Q: What surface does this minibinder cover on its target, glyoxalase I from Gammaproteobacteria?

Target sequence: MKTSDPQENAVKKLLSELEVELRRQNLWESAPPSSHQLSSTEPFCVDTLSLPQWLQWIFIPRIKAIMDGGGVLPSNCEIAPYAEQVLPEVPEYTDRVQNLIEKIDTKLS

Starting binder sequence: NERRKLRERYKKTAEEYAEELRKLIKELEGSSKGEEIRKLEQAFERVFADFLESPEDNEFSFGRILGEIIRILRKLRKLQ

The two are predicted to dock like this:
């Protein structure tokens, strides 16, 4: 049963903290991007989505779905190096989102 | 397979960035900062070579390479 897995429990907590922080910084959207934007095949949807959008609409739902379905979490996750380059350009950015992404990478290494 | 398709797509993305890099280098021809430009060009060639040789696991594994490309391009744009 997935509820006894320490990795999954840590990831669930980090995703919840990430959502809270994105909401706190006014980076959490109430309406989804277009289906075209969500269908991007570029890494991180770099051509159609900001990183906060990619986290909210692609990453968080996908990781939750994997855990809910009993699937294998991804490994070699390296979001933080990308975030380090693009998050400073986001208005109202703080280090809190970057720090949470670094922790998520660590748990999905 | 899916890994090969991902790699082909991300190679295209990296090549698009490479084209932007070459454009910036050409715009900076004759600059007094030629040595810095050459160092950044060499760094990009190294990142691109590393990308071509590294195995890709999933869509979340490319952030290090993409981040390095963006960092290099940003430094070139500051030299304009």
């Amino acid at each position: 049963m997935k509820t006894s897995d320490p990795q999954e429990n840590a990831v669930k907590k980090l995703l919840s903290e990430l959502e809270v922080e994105l909401r706190r910084q006014n980076l959490w959207e109430s309406a989804p991007p277009s289906s075209h934007q969500l269908s991007s095949t570029e890494p991180f949807c770099v051509d159609t989505l900001s990183l906060p959008q990619w986290l909210q609409w692609i990453f968080i739902p996908r990781i939750k779905a994997i855990m809910d379905g009993g699937g294998v979490l991804p490994s070699n996750c390296e979001i933080a190096p990308y975030a380090e380059q693009v998050l400073p350009e986001v208005p109202e950015y703080t280090d809190r989102v970057q720090n949470l992404i670094e922790k998520i990478d660590t748990k999905l290494s | 397979n899916e890994r090969r398709k991902l790699r082909e797509r991300y190679k295209k993305t990296a090549e698009e960035y490479a084209e932007e890099l070459r454009k910036l280098i050409k715009e900076l021809e004759g600059s007094s900062k030629g040595e810095e430009i050459r160092k950044l060009e060499q760094a990009f060639e190294r990142v691109f070579a590393d990308f071509l040789e590294s195995p890709e696991d999933n869509e979340f594994s490319f952030g290090r390479i993409l981040g390095e490309i963006i960092r290099i391009l940003r430094k070139l744009r500051k030299l304009q």

A: It covers two target loops and the helices beside them. The binder's first helix meets the loop around target Pro43. Its third helix seats Phe60 among target Trp54, Phe59, Ile63, Pro74 and Cys77, then runs past target Tyr82 and Gln85. These structures are modeled, and every binding effect is predicted rather than measured.

Q: Is E16K a swap I'd regret ordering, binding-wise?

A: No, it improves predicted binding. Glu16, on the binder's first helix, puts a negative charge beside target Glu42. Lysine turns that repulsion into a salt bridge, which apparently outweighs binder Thr13 losing its hydrogen bond to the same glutamate. E16K carries forward.

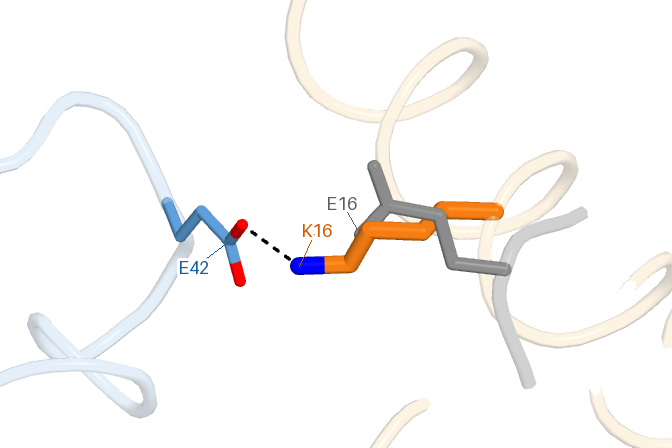
E16K beside target Glu42, with the old side chain gray, the new one orange and the target blue. Dashes in these pictures mark polar contacts in a single prediction; the text follows the consensus of the predictions, so the two can differ.

Q: With F60M, S61H and L66H, would the binder hold on more firmly?

A: No, far less firmly, by prediction. Binder Phe60 fills its hydrophobic pocket, Ser61 hydrogen-bonds to the backbone of target Asn76, and binder Leu66 covers target Pro43, Phe44, Val46 and Tyr82. With all three replaced, the binder cannot be placed reliably, and no single swap can be blamed.

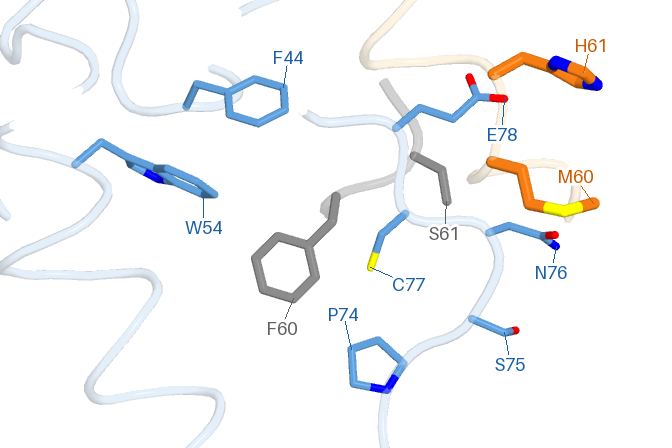
F60M and S61H laid onto the earlier pose, near target Trp54, Pro74 and Asn76.

Q: Is the K78R design worse at binding than the best design so far?

A: No, it is predicted to be equivalent. Neither side chain at this third-helix position keeps hold of the target. Binder Arg74 loses a salt bridge to target Glu89 at no evident cost. The swap is set aside.

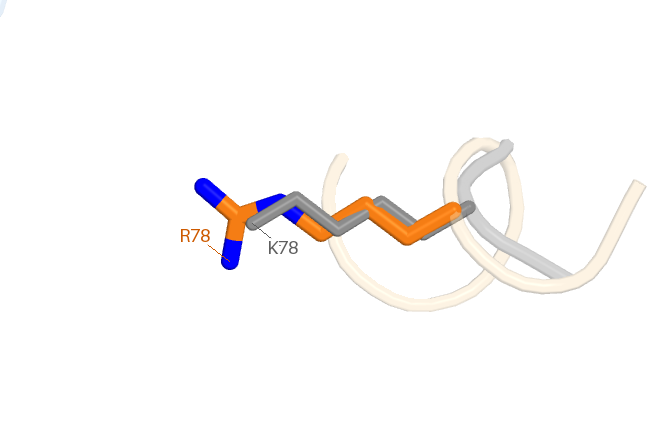
K78R, with no target residue near enough to draw.

Q: Would I regret ordering E59Q, S61Y and R64H?

A: Probably; predicted binding gets much worse. Binder Glu59 and Arg64 give up salt bridges to target Arg62 and Glu78, and position 61 lets go of target Asn76. The binder shifts, and its His64 hydrogen-bonds to target Gln85. The lost polar pairs may have held it in register.

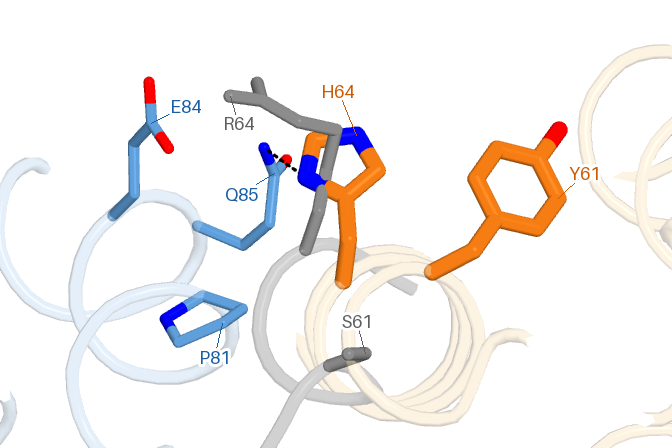
R64H and S61Y near target Pro81, Glu84 and Gln85, with the old binder laid onto the new pose.

Q: Would F60L, L66A and R74Y give a firmer hold?

A: No, the computed hold is far weaker, with no dependable placement. Binder Phe60 and Leu66 both shrink, plausibly leaving hydrophobic gaps. Also replaced is binder Arg74, which hydrogen-bonds to target Gln85 and pairs with Glu89, so the causes are entangled.

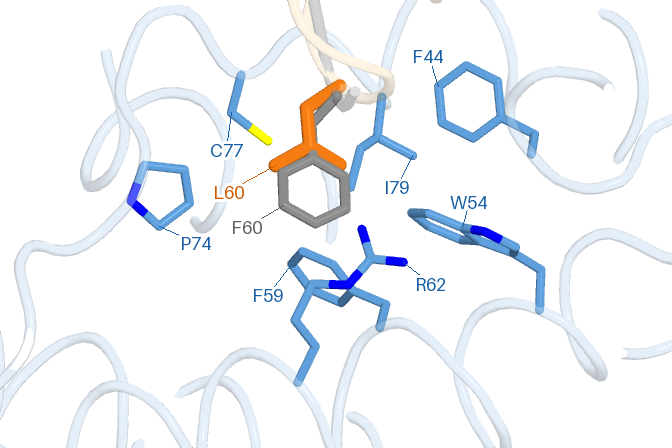
F60L among target Phe44, Trp54, Phe59 and Pro74.

Q: Does the design with T13E, E59I and F60L bind worse than the best so far?

A: Yes, far worse in the prediction, and where it sits is uncertain. Before the swaps, binder Thr13 rests on target Pro43, and binder Glu59 pairs with target Arg62. Removing that pair, adding an acid near target Glu42 and taking the ring from the pocket could each contribute.

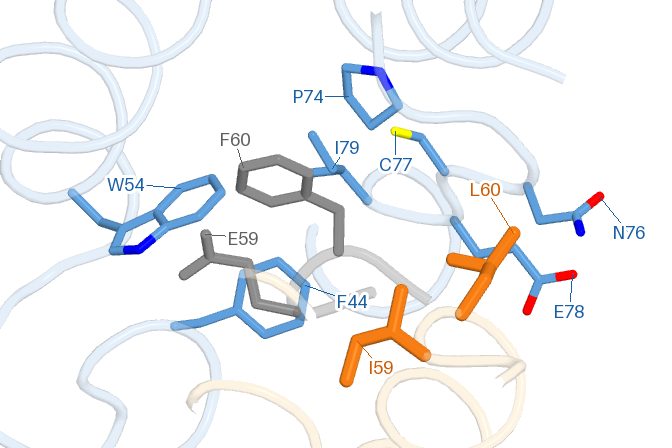
F60L and E59I laid onto the earlier pose, near target Phe44, Trp54 and Cys77.

Q: Is Y17I an order I'd regret?

A: Probably; modeled binding falls sharply. Tyr17, on the binder's first helix, only grazes target Glu42 and Val46, and isoleucine makes no lasting contact. Binder Arg9 also loses target Thr41, and binder Leu66 loses target Pro43. The ring's own contacts hardly explain so large a drop; it may brace its neighbors.

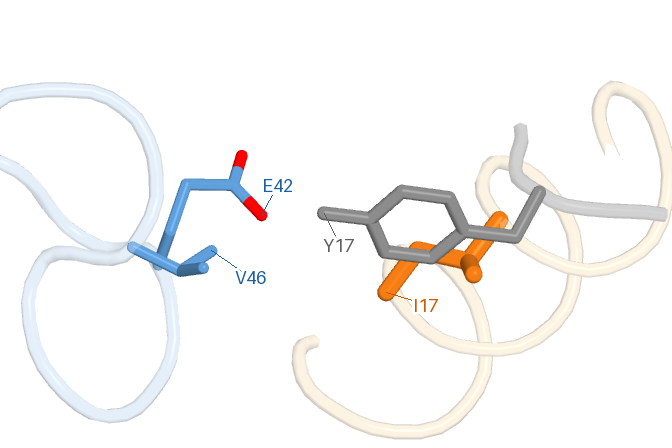
Y17I beside target Glu42 and Val46.

Q: Would the binder grip more firmly with R9Y?

A: No, less firmly, the prediction says. Tyrosine at this first-helix site keeps arginine's hydrogen bond to the backbone of target Thr41 but no longer nestles against that residue. Binder Leu66 also leaves target Pro43. New hydrogen bonds elsewhere, to target Glu42 and Trp54, apparently don't compensate.

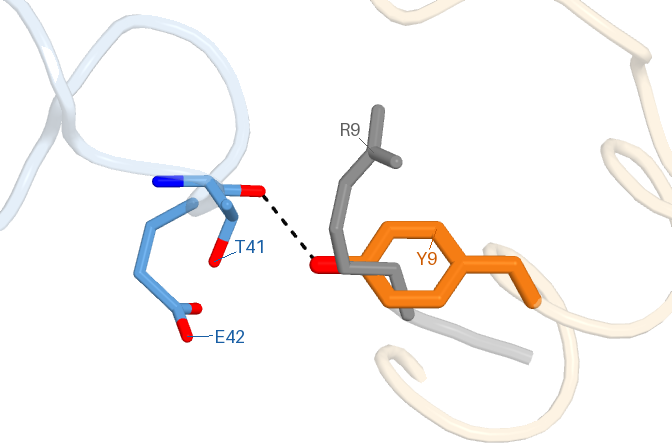
R9Y beside target Thr41 and Glu42.

Q: Is the Y10N, S61L and R64I design a worse binder than the best so far?

A: Yes, it is predicted to be much worse, and it finds no convincing position. The swaps remove a ring lying on target Pro43, a serine bonded to target Asn76 and an arginine paired with target Glu78. Their separate costs are unknown.

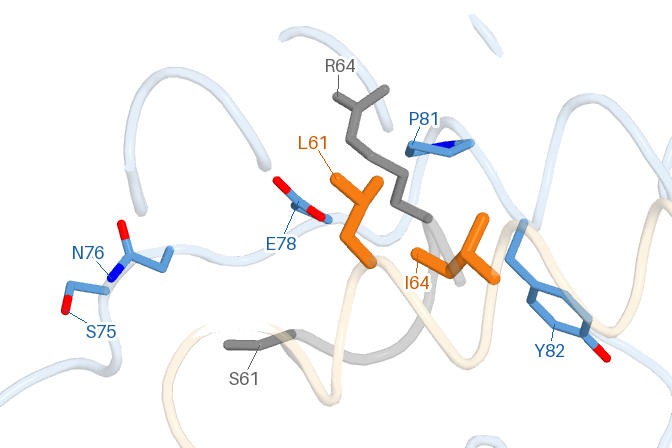
S61L and R64I laid onto the earlier pose, near target Asn76, Glu78 and Pro81.

Q: Would I be sorry to order Y10F, F60I and R71K?

A: Probably; computed binding gets worse. The binder shifts, its Phe10 adding contact with target Phe44 and its Lys71 hydrogen-bonding to target Gln85. But binder Ile60 fails to engage the pocket, and the salt bridge to target Arg62 goes. A short, branched side chain may be a poor substitute for the ring.

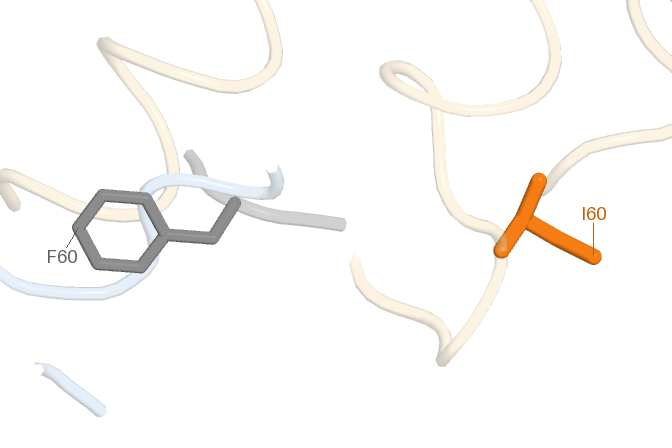
F60I, with the old binder laid onto the new pose and no target residue close enough to draw.

Q: Would F62N, R64D and R71H tighten the hold?

A: No, they are expected to loosen it greatly. Binder position 62 trades contact with target Pro43 for a backbone hydrogen bond to target Glu78, and binder His71 only brushes target Gln85. Binder Asp64 confronts Glu78 with a like charge where arginine made a salt bridge, a plausible part of the loss.

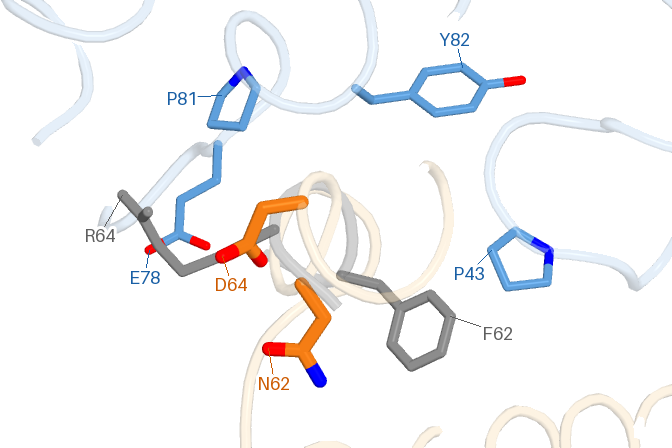
R64D and F62N near target Pro43, Glu78, Pro81 and Tyr82.

Q: Is L66V worse at binding than the best design so far?

A: No, the two are predicted to bind about equally. Valine, midway along the third helix, loses target Val46 but still meets Pro43, Phe44 and Tyr82, so a slightly smaller hydrophobic group seems sufficient. Leucine stays.

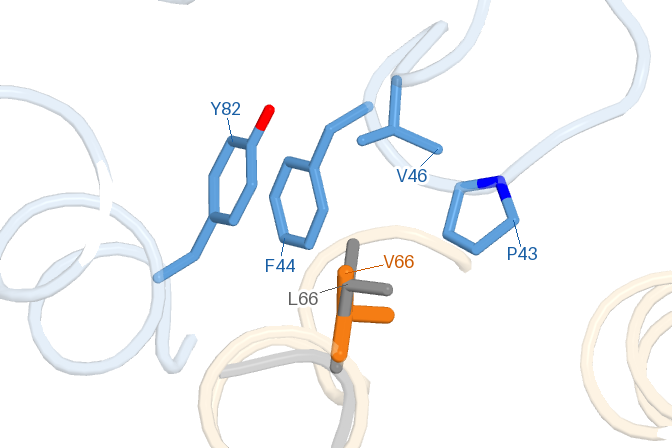
L66V against target Pro43, Phe44, Val46 and Tyr82.

Q: Are Y10F, E56F and K78R swaps I'd regret ordering?

A: No, together they improve predicted binding. Binder Phe10 lies on target Pro43 as tyrosine did, while binder positions 56, in a loop, and 78 have no stable target contact before or after. Hydrogen bonds appear elsewhere, to target Glu42 and Glu78, but the swapped residues' contacts don't explain the gain. All three carry forward.

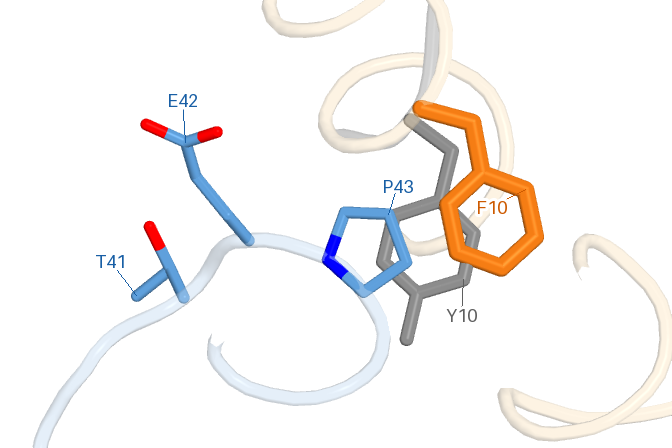
Y10F beside target Thr41, Glu42 and Pro43.

Q: With F60Y, I70M and R71Y, would the binder hold more firmly?

A: No, about as firmly as before, by prediction. Binder Tyr60 keeps the pocket contacts, reaches target Ile79 and hydrogen-bonds to target Arg62. Binder Met70 and Tyr71 keep their predecessors' partners around target Gln85. Gains and costs may cancel, and the design is set aside.

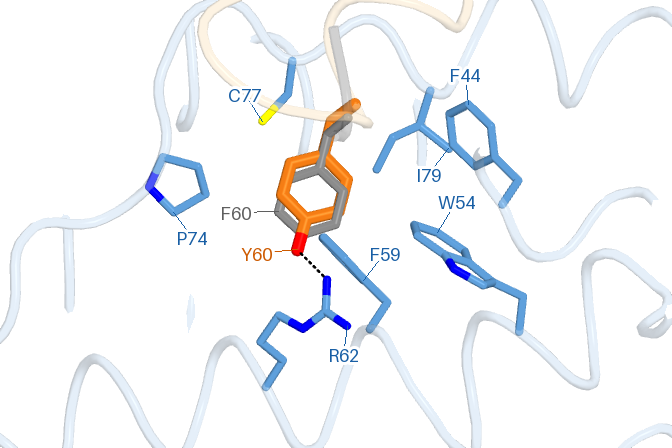
F60Y among target Trp54, Phe59, Arg62 and Ile79.

Q: Is the F10I, D57P and F60Y design worse than the best so far?

A: No, it is predicted to bind better. Binder Tyr60 again adds target Arg62 and Ile79, while binder Ile10 only skims target Pro43. Binder Pro57 leans on target Asn76, replacing aspartate's hydrogen bond, and may stiffen the loop before the third helix. Binder Glu59 gains a hydrogen bond to the backbone of target Phe44. The swaps share the credit and all carry forward.

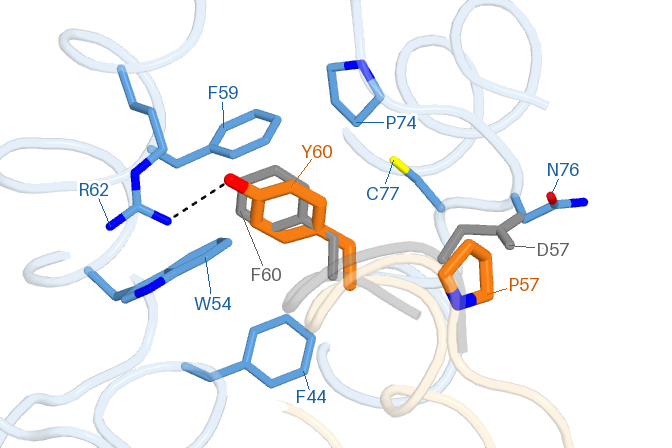
F60Y and D57P near target Trp54, Arg62 and Asn76.

Q: Would I regret an order for K16E, Y60F and I65L?

A: Probably; predicted binding gets far worse. Repulsion with target Glu42 returns, and binder position 60 loses target Arg62 and Ile79. Binder position 65 holds no target contact either way, so the two reversions are the likelier causes.

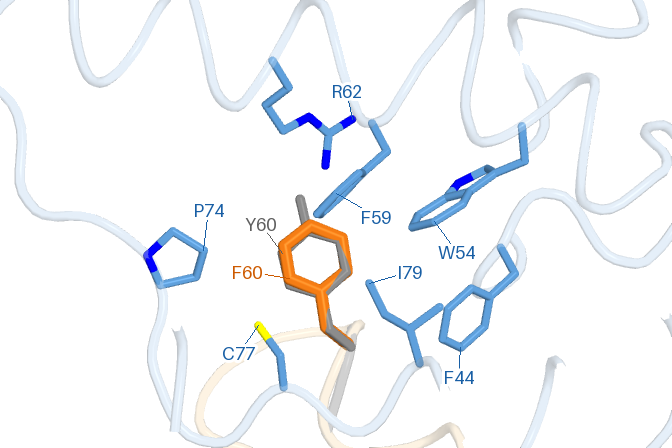
Y60F among target Trp54, Phe59, Arg62 and Ile79.

Q: Would R64K make the grip firmer?

A: No, the modeled grip is about the same. Lysine keeps the positive charge and the contact with target Pro81, and also touches target Glu78. Either basic residue seems to serve, and arginine stays.

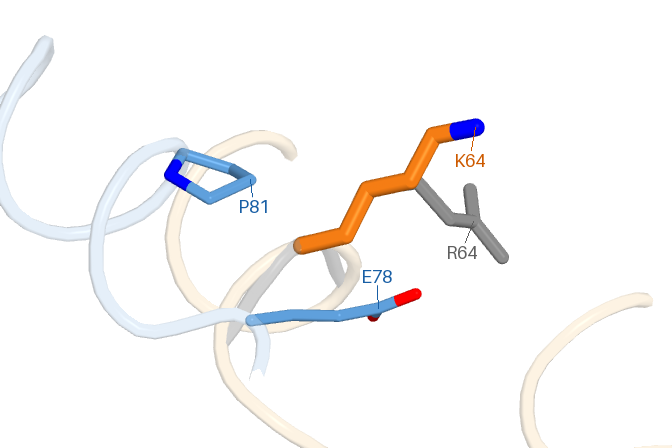
R64K beside target Glu78 and Pro81.

Q: Does the Y60F, R64K and R74F design bind worse than the best so far?

A: Yes, it is computed to be worse. Binder position 60 loses its hydrogen bond to target Arg62, and binder Phe74 rests against target Glu89, giving up arginine's hydrogen bonding to Gln85. Since R64K alone changes little, the other swaps are likelier to be responsible.

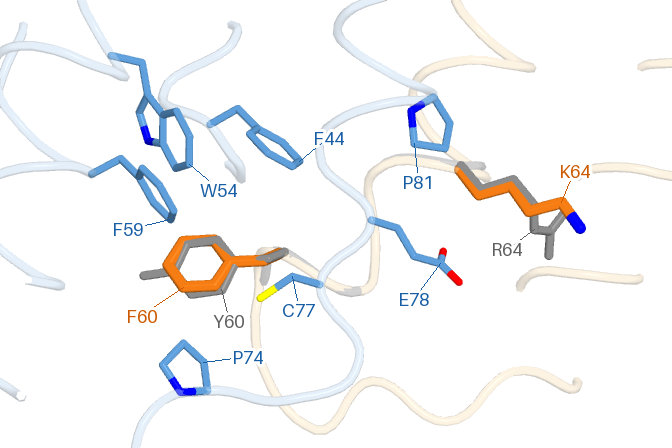
Y60F and R64K near target Trp54, Phe59, Glu78 and Pro81.

Q: Which design is best overall?

A: The one with Y10I, E16K, E56F, D57P, F60Y and K78R relative to the start. It is predicted to bind far better than the starting design, with a confidently modeled interface.

Its sequence: NERRKLRERIKKTAEKYAEELRKLIKELEGSSKGEEIRKLEQAFERVFADFLESPFPNEYSFGRILGEIIRILRKLRRLQ

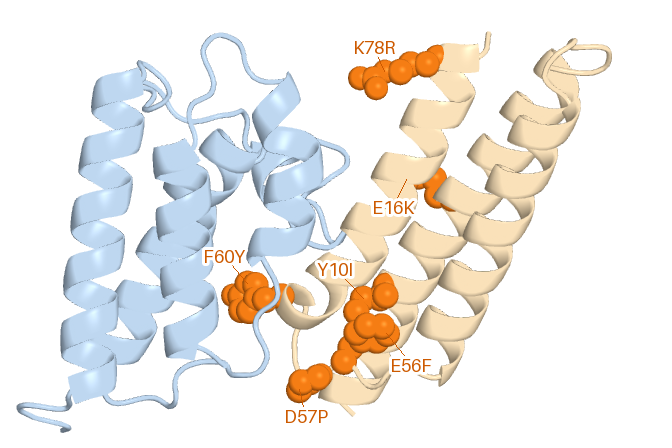
The whole final complex, with the target pale blue, the binder pale orange and side chains that differ from the start as orange spheres.

Q: What does this target want from a binder?

A: The predictions favor an aromatic ring at binder position 60, in the pocket around target Trp54 and Phe59. Tyrosine adds a hydrogen bond to target Arg62, though no design isolates its benefit. Nearby, they favor binder Glu59 paired with that arginine, leucine or valine at 66 against target Phe44 and Tyr82, and a basic residue at 64 near target Glu78. Binder Ile70 and Arg74 extend the interface to target Val86 and Gln85.

On the binder's first helix, the predictions favor Lys16 opposite target Glu42, along with the original Arg9 and Tyr17, each supported by a single swap. They disfavor acids facing target Glu42 or Glu78. Designs with a nonaromatic residue at binder position 60, a bulkier replacement for Ser61, or histidine or alanine at 66 are also predicted to bind worse, although those swaps always come with others.